Researcher: Our starting design is a 67-residue minibinder against a type II toxin-antitoxin system VapC family toxin from Thiotrichales bacterium HSG14.

Target: MKKKFLLDTNTLSSLVQKYADNHAIISSKASSINDNDEIYVSIVSLYEMEYGARHAKDIDMANEMRAAIESVKNNFSILALSEEGAKIFAEIKERYKQEAHLGKKALITQNIDLMIASTALEIGAILVSNDHKIFALIQKIHNDFQWENWTQ

Starting design: GEEQLQQLRDYSPETASLASRIVLEYARAGATSAELRARLQGTDIEPGAIDVAVLVFREVKKLVAEQ

This is the structural model for those sequences.
Amino acid sequence: MKKKFLLDTNTLSSLVQKYADNHAIISSKASSINDNDEIYVSIVSLYEMEYGARHAKDIDMANEMRAAIESVKNNFSILALSEEGAKIFAEIKERYKQEAHLGKKALITQNIDLMIASTALEIGAILVSNDHKIFALIQKIHNDFQWENWTQ
Amino acid sequence: GEEQLQQLRDYSPETASLASRIVLEYARAGATSAELRARLQGTDIEPGAIDVAVLVFREVKKLVAEQ
Repeated sequence: MKKKFLLDTNTLSSLVQKYADNHAIISSKASSINDNDEIYVSIVSLYEMEYGARHAKDIDMANEMRAAIESVKNNFSILALSEEGAKIFAEIKERYKQEAHLGKKALITQNIDLMIASTALEIGAILVSNDHKIFALIQKIHNDFQWENWTQ
Repeated sequence: GEEQLQQLRDYSPETASLASRIVLEYARAGATSAELRARLQGTDIEPGAIDVAVLVFREVKKLVAEQ
């Protein structure tokens, strides 16, 4: 059965940067998926990486992040946000707010993760992340949601 | 193409050159990722570079098939 994987920004960044703390284990997992499986990334992860390159404290860090961005663009399918994804996002965000008992400001800090989770639901992908708290709760809310942690 | 192989440049020039040549050879032959990994494991290429080579092979293989 063909699987689709959607990487969150931290997993993606670790995969494309040789010296990232979890690069070795994430690269091993990514290279071990079946030949017919697919790896996707969200456009919002590219937004985060582009800002990371601009925000970098020194030129070596900036150049490293720019090289990582090029690897992403050359080796992965980058998914745009969609109208259907927006509907899913609104549904899971409201239910997440209720289940996590979050106020408005705390909820805003989850928007990127919620956009990535809604994209995974939209395309039937397994979300890959090491942030177990939010995604375990989303899975409780929405039984079709699947996620894995490639750092374990 | 050459763009997909850029991540291998994080390794020694010898590793990058050898891994890139094997990736292209096996992609053109329509090999599986398991066949590529077995071939690379027969070299002195370090395990991390093998993992990266297998990862980029997936995209290289798609592009070769489109020709």

How does it sit?

Modeller: Binder helix 1 lies against the target's L15, K18, N74 and N75. Helix 4 runs along the target from S27 to D37 and also reaches L15 and N75, while helix 3 hydrogen-bonds to S31 and D35. All structures and outcomes here are computed by a structural model, so the effects are plausible but unconfirmed by measurement.

Researcher: What happens with Q to E at position 4, L to R at 55 and R to F at 58?

Modeller: The predicted effect is strongly negative, leaving no reliable binding pose. In the baseline, our best design so far, Q4 hydrogen-bonds to the target's N74 and N75, L55 rests against L15 and A30, and R58 bonds to the backbone of N34, D35 and D37. Arginine brings charge to a greasy patch and phenylalanine's ring cannot make those bonds, but the mutations' effects can't be separated.

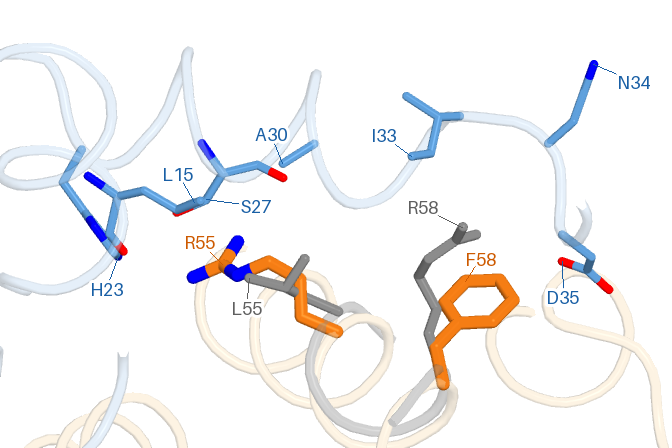
R58F and L55R, overlaid on the baseline pose near target L15, A30 and D35, with old side chains gray, new ones orange and target residues blue. Dashes in these pictures mark polar contacts in a single prediction; the discussion ignores those that don't recur across predictions.

Researcher: And S to T at position 33, D to E at 51 and L to I at 55?

Modeller: This is a far poorer predicted binder, again with no dependable pose. Baseline S33 hydrogen-bonds to the target's D35, and D51 lies against S27 and S28 while bonding to S31. Each mutation keeps its chemistry but alters length or branching, so shape may matter, though we can't tell where.

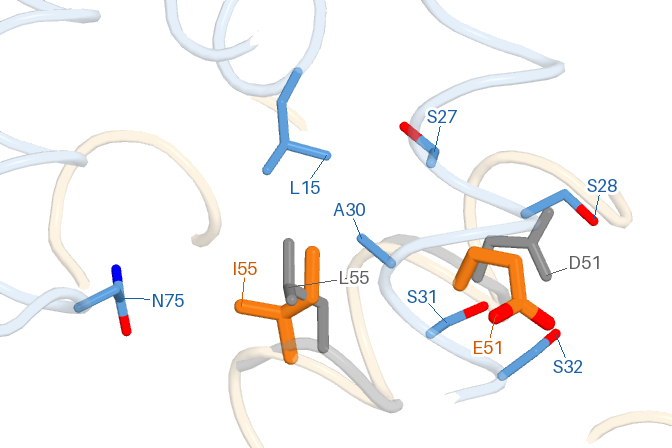
D51E and L55I, overlaid on the baseline pose near target L15, S27 and S31.

Researcher: How about D to T at position 44, E to R at 59 and K to R at 61?

Modeller: The modelled interaction gets stronger, and this becomes the baseline. In helix 4, R59 keeps the contact with the target's N75 and adds a hydrogen bond to S77. R61 forms a salt bridge with D35, which lysine only grazed, and R58 trades its bond to the D35 backbone for a salt bridge too. Loop position 44 makes no lasting contact either way. Arginine's reach and charge plausibly help, but the round doesn't isolate any mutation.

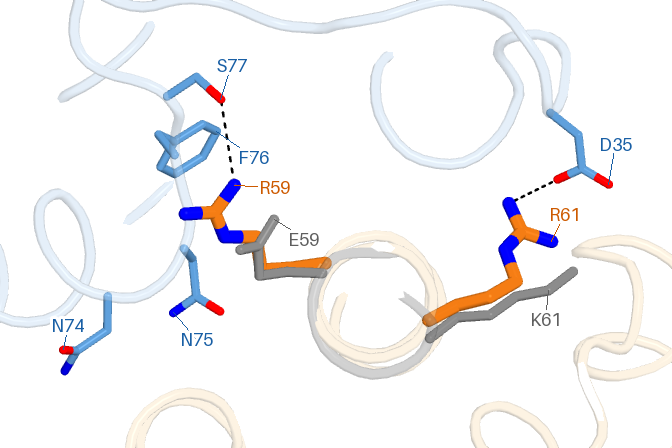
E59R and K61R beside target D35, N75 and S77.

Researcher: What does R to L at position 59 do?

Modeller: It makes the modelled interaction much weaker. Leucine still touches the target's N75 but cannot hydrogen-bond to S77, and the binder's Q7 loses contact with S71. A short, nonpolar side chain seems ill-suited to this polar patch.

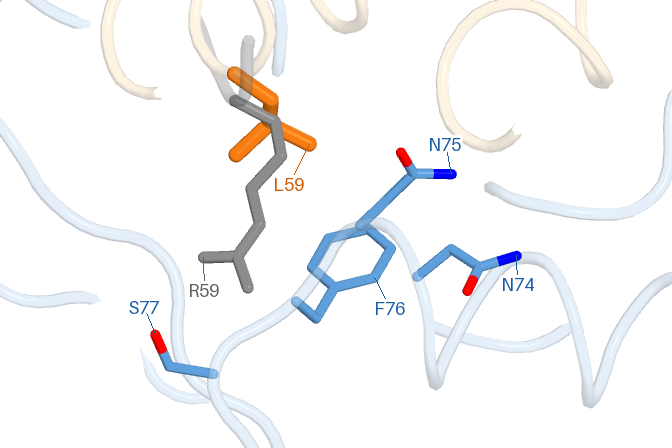
R59L beside target N75 and S77.

Researcher: And E to K at position 3?

Modeller: The predicted effect is neutral, so E3 stays. Both side chains lie against the target's N74. With lysine there is also a backbone hydrogen bond to it, and the binder's Q7 bonds to N75. Charge seems to matter little at this end of helix 1.

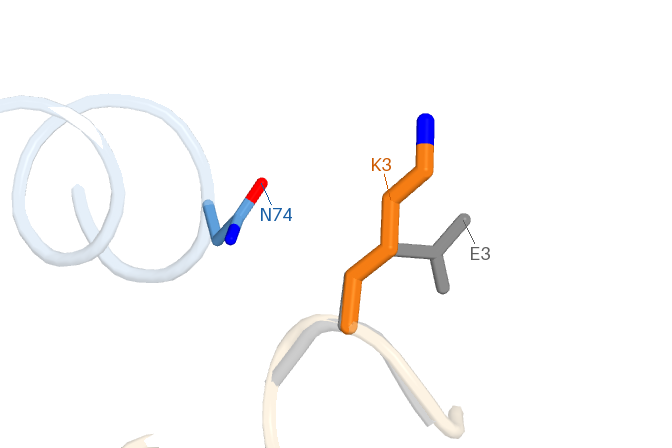
E3K beside target N74.

Researcher: What about L to K at position 55?

Modeller: A much poorer predicted binder results, with no trustworthy pose. L55 nestles against the target's L15, A30 and S31. Burying a charge there without a partner is probably costly, which may also bear on the arginine in the first round.

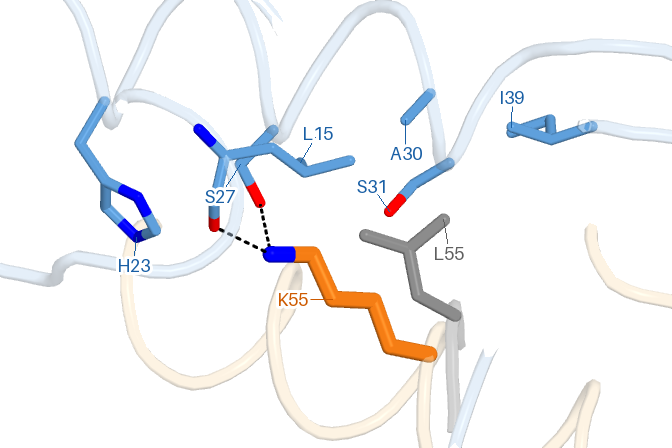
L55K near target L15, A30 and S31.

Researcher: How does R to K at position 59 fare?

Modeller: The modelled interaction is about as strong, and we keep R59. Lysine touches the target's N75 but loses the S77 bond, while the binder's Q4, Q6 and Q7 pick up hydrogen bonds. That S77 bond therefore looks dispensable. What lysine and arginine share, and leucine lacks, is length and positive charge.

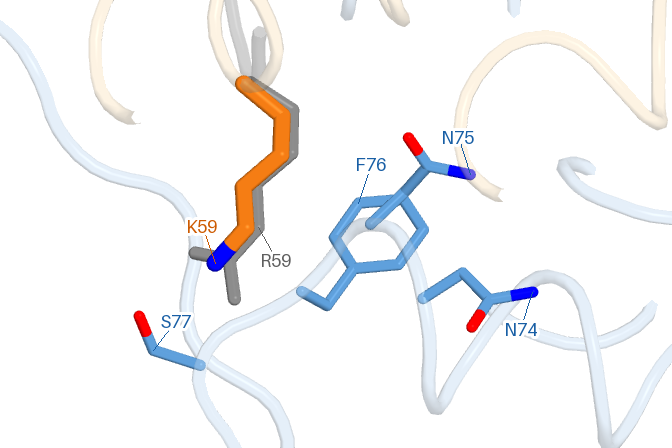
R59K beside target N75 and S77.

Researcher: And Q to L at position 4?

Modeller: Here the predicted effect is sharply negative. Glutamine hydrogen-bonds to the backbone of the target's N74 and leans on N75, whereas leucine merely rests against N74. The binder's R59 also switches its bond from S77 to the N74 backbone. The amide likely helps hold helix 1 in place.

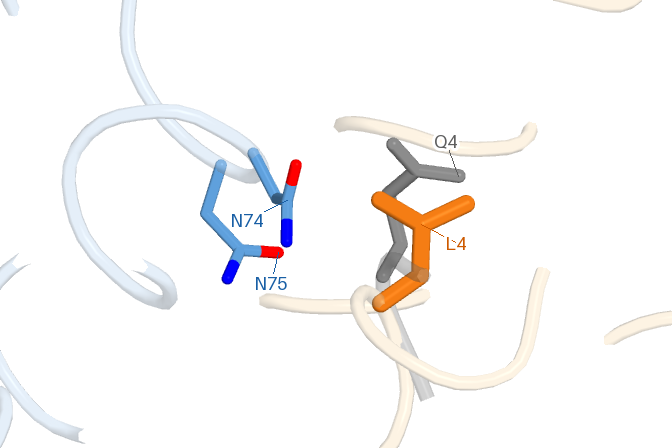
Q4L beside target N74 and N75.

Researcher: What comes of D to I at position 10, D to E at 51 and R to P at 61?

Modeller: The modelled interaction gets far weaker, and no convincing pose emerges. Baseline D10 contacts the target's K18, D51 bonds to S31, and R61 pairs with D35. Proline removes that pairing and could distort helix 4. Glutamate at 51 has now appeared in two rounds without a reliable pose, but never alone, so it is only a suspect.

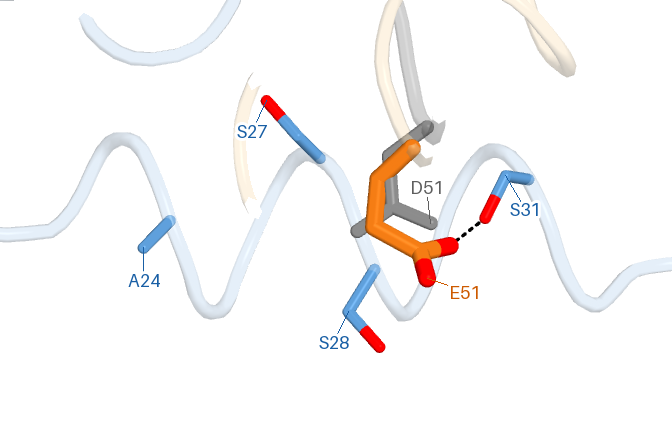
D51E near target S27, S28 and S31.

Researcher: And S to A at position 12?

Modeller: This is a better predicted binder and our new baseline. Neither side chain makes lasting contact with the target, so direct contacts don't explain it. Nearby, the binder's Y11 gains hydrogen bonds to K18 and H23, and Q7 to N75, while D10's bond to K18 and Q7's contact with S71 go. Alanine may subtly reposition the loop after helix 1.

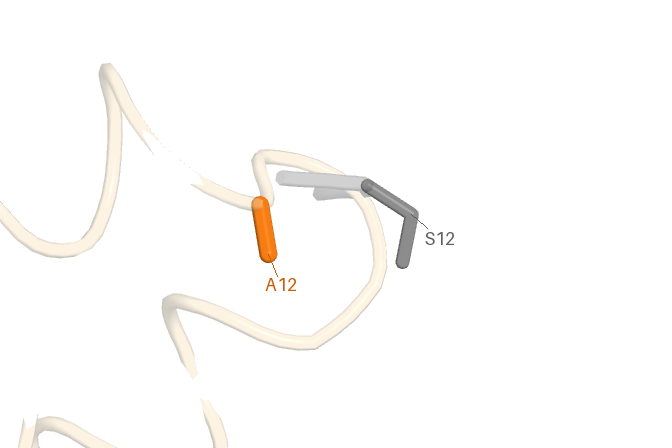
S12A, with the old binder overlaid on the new pose and no target residue close enough to draw.

Researcher: What about L to Y at position 55?

Modeller: The predicted effect is negative, so L55 remains. Tyrosine reaches the target's L15 and F76 but gives up A30 and S31, and the binder's Q7 loses its bond to N75. The ring may be too bulky to sit where leucine does.

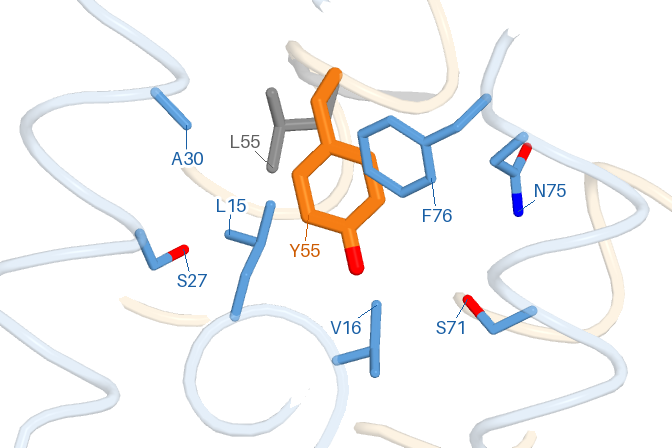
L55Y near target L15, A30 and F76.

Researcher: And R to Q at position 58?

Modeller: The modelled interaction gets weaker. Arginine lies against the target's I33 and D35, forms a salt bridge with D35 and bonds to the backbone of N34 and D37. Glutamine instead bonds to the S31 backbone. Shorter and uncharged, it apparently cannot hold this acidic loop.

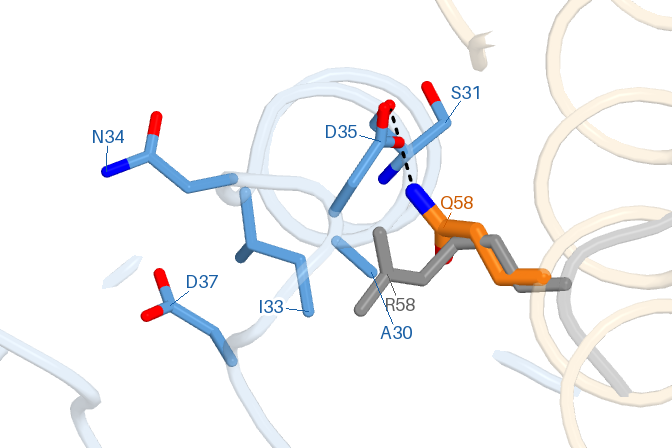
R58Q near target S31, I33, N34, D35 and D37.

Researcher: How about Q to W at position 7?

Modeller: The predicted effect is positive, and W7 joins the baseline. Glutamine hydrogen-bonds to the target's S71 and N75. Tryptophan lies against both and also covers L15, V16 and F76. Elsewhere, the binder's E46 gains a salt bridge with K18, and Q4 a backbone bond to N75. Burying that hydrophobic surface probably outweighs the lost bonds.

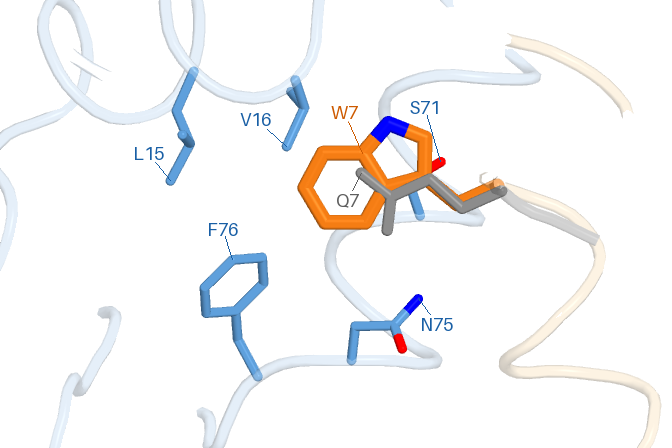
Q7W among target L15, V16, S71, N75 and F76.

Researcher: And L to I at position 55, on its own?

Modeller: Predicted binding is essentially unchanged, and we keep leucine. Isoleucine retains the target's A30 and S31 and exchanges L15 for F76, so a similar-sized aliphatic residue seems to fit. That points toward positions 33 or 51 in the second round, although the baseline has changed since.

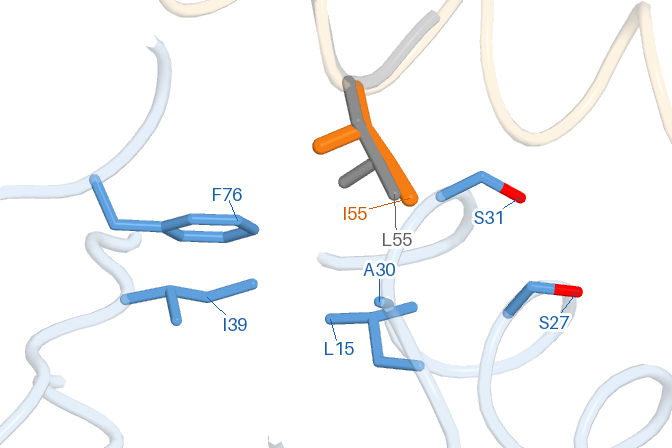
L55I near target L15, A30, S31 and F76.

Researcher: What happens with R to D at position 37, V to A at 54 and R to I at 59?

Modeller: Together they give a far poorer predicted binder. D37 in the binder loses arginine's hydrogen bond to the target's S31, and A54 hardly reaches that serine, which valine pressed against. I59 keeps N75 but loses S77, much as leucine did. Any of these could contribute.

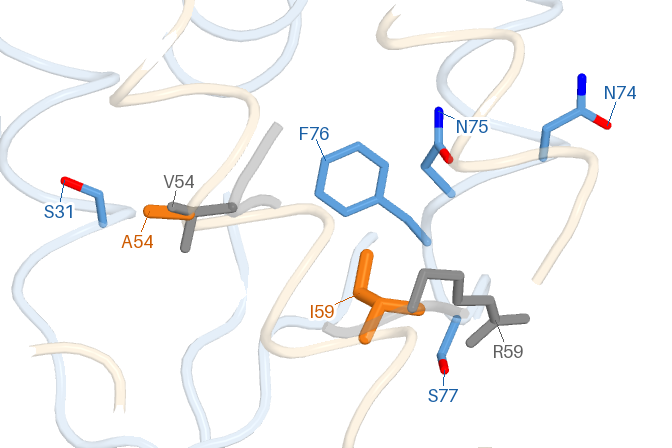
R59I and V54A near target S31, N75 and S77.

Researcher: And D to F at position 10, T to S at 32 and S to R at 33?

Modeller: The modelled interaction gets weaker, so the baseline stands. F10 settles against the target's A67, which aspartate only brushed, and loop position 32 loses its faint contact with D35. R33 gives up serine's hydrogen bonds to D35, contacting the target's S32 and the I33 backbone instead. Losing that grip on D35 may be the cost, but the mutations are confounded.

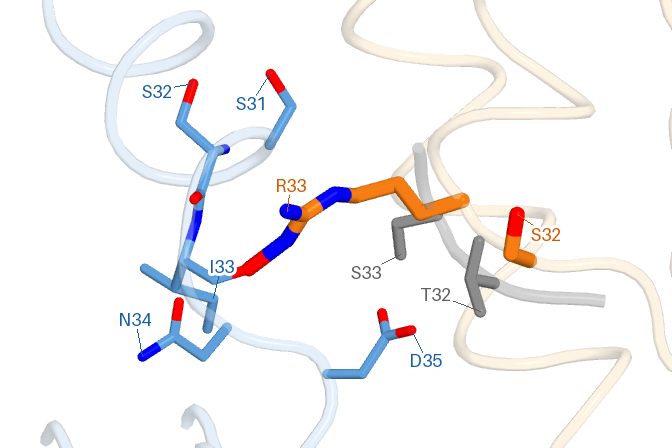
S33R and T32S near target S32, I33 and D35.

Researcher: Which design is best overall?

Modeller: The one carrying Q to W at position 7, S to A at 12, D to T at 44, E to R at 59 and K to R at 61. It is a far better predicted binder than the start, with a confidently modelled interface.

Final design: GEEQLQWLRDYAPETASLASRIVLEYARAGATSAELRARLQGTTIEPGAIDVAVLVFRRVRKLVAEQ

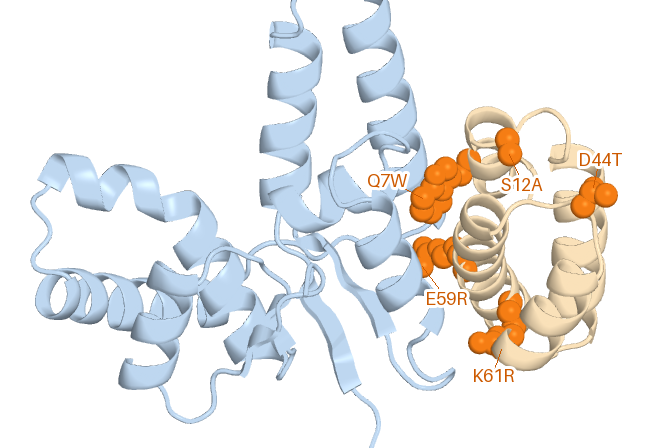
The final complex, with the target pale blue, the binder pale orange and side chains that differ from the start as orange spheres.

Researcher: So what does this target want from a binder?

Modeller: The predictions favor hydrophobic cover around the target's L15, from tryptophan at binder position 7 and leucine or isoleucine at 55. Around that they favor polar contacts: glutamine at 4 for the target's N74, arginine or lysine at 59 beside N75, and arginine at 58, supported by R61, for the D35 loop. Alanine is preferred to serine at 12, while position 3 tolerates either charge. The binder's S33, R37, D51 and V54 hold the target's D35 and S31 and seem worth keeping, though none is tested alone. The predictions argue against lysine or tyrosine at 55, leucine at 4 or 59, and glutamine at 58.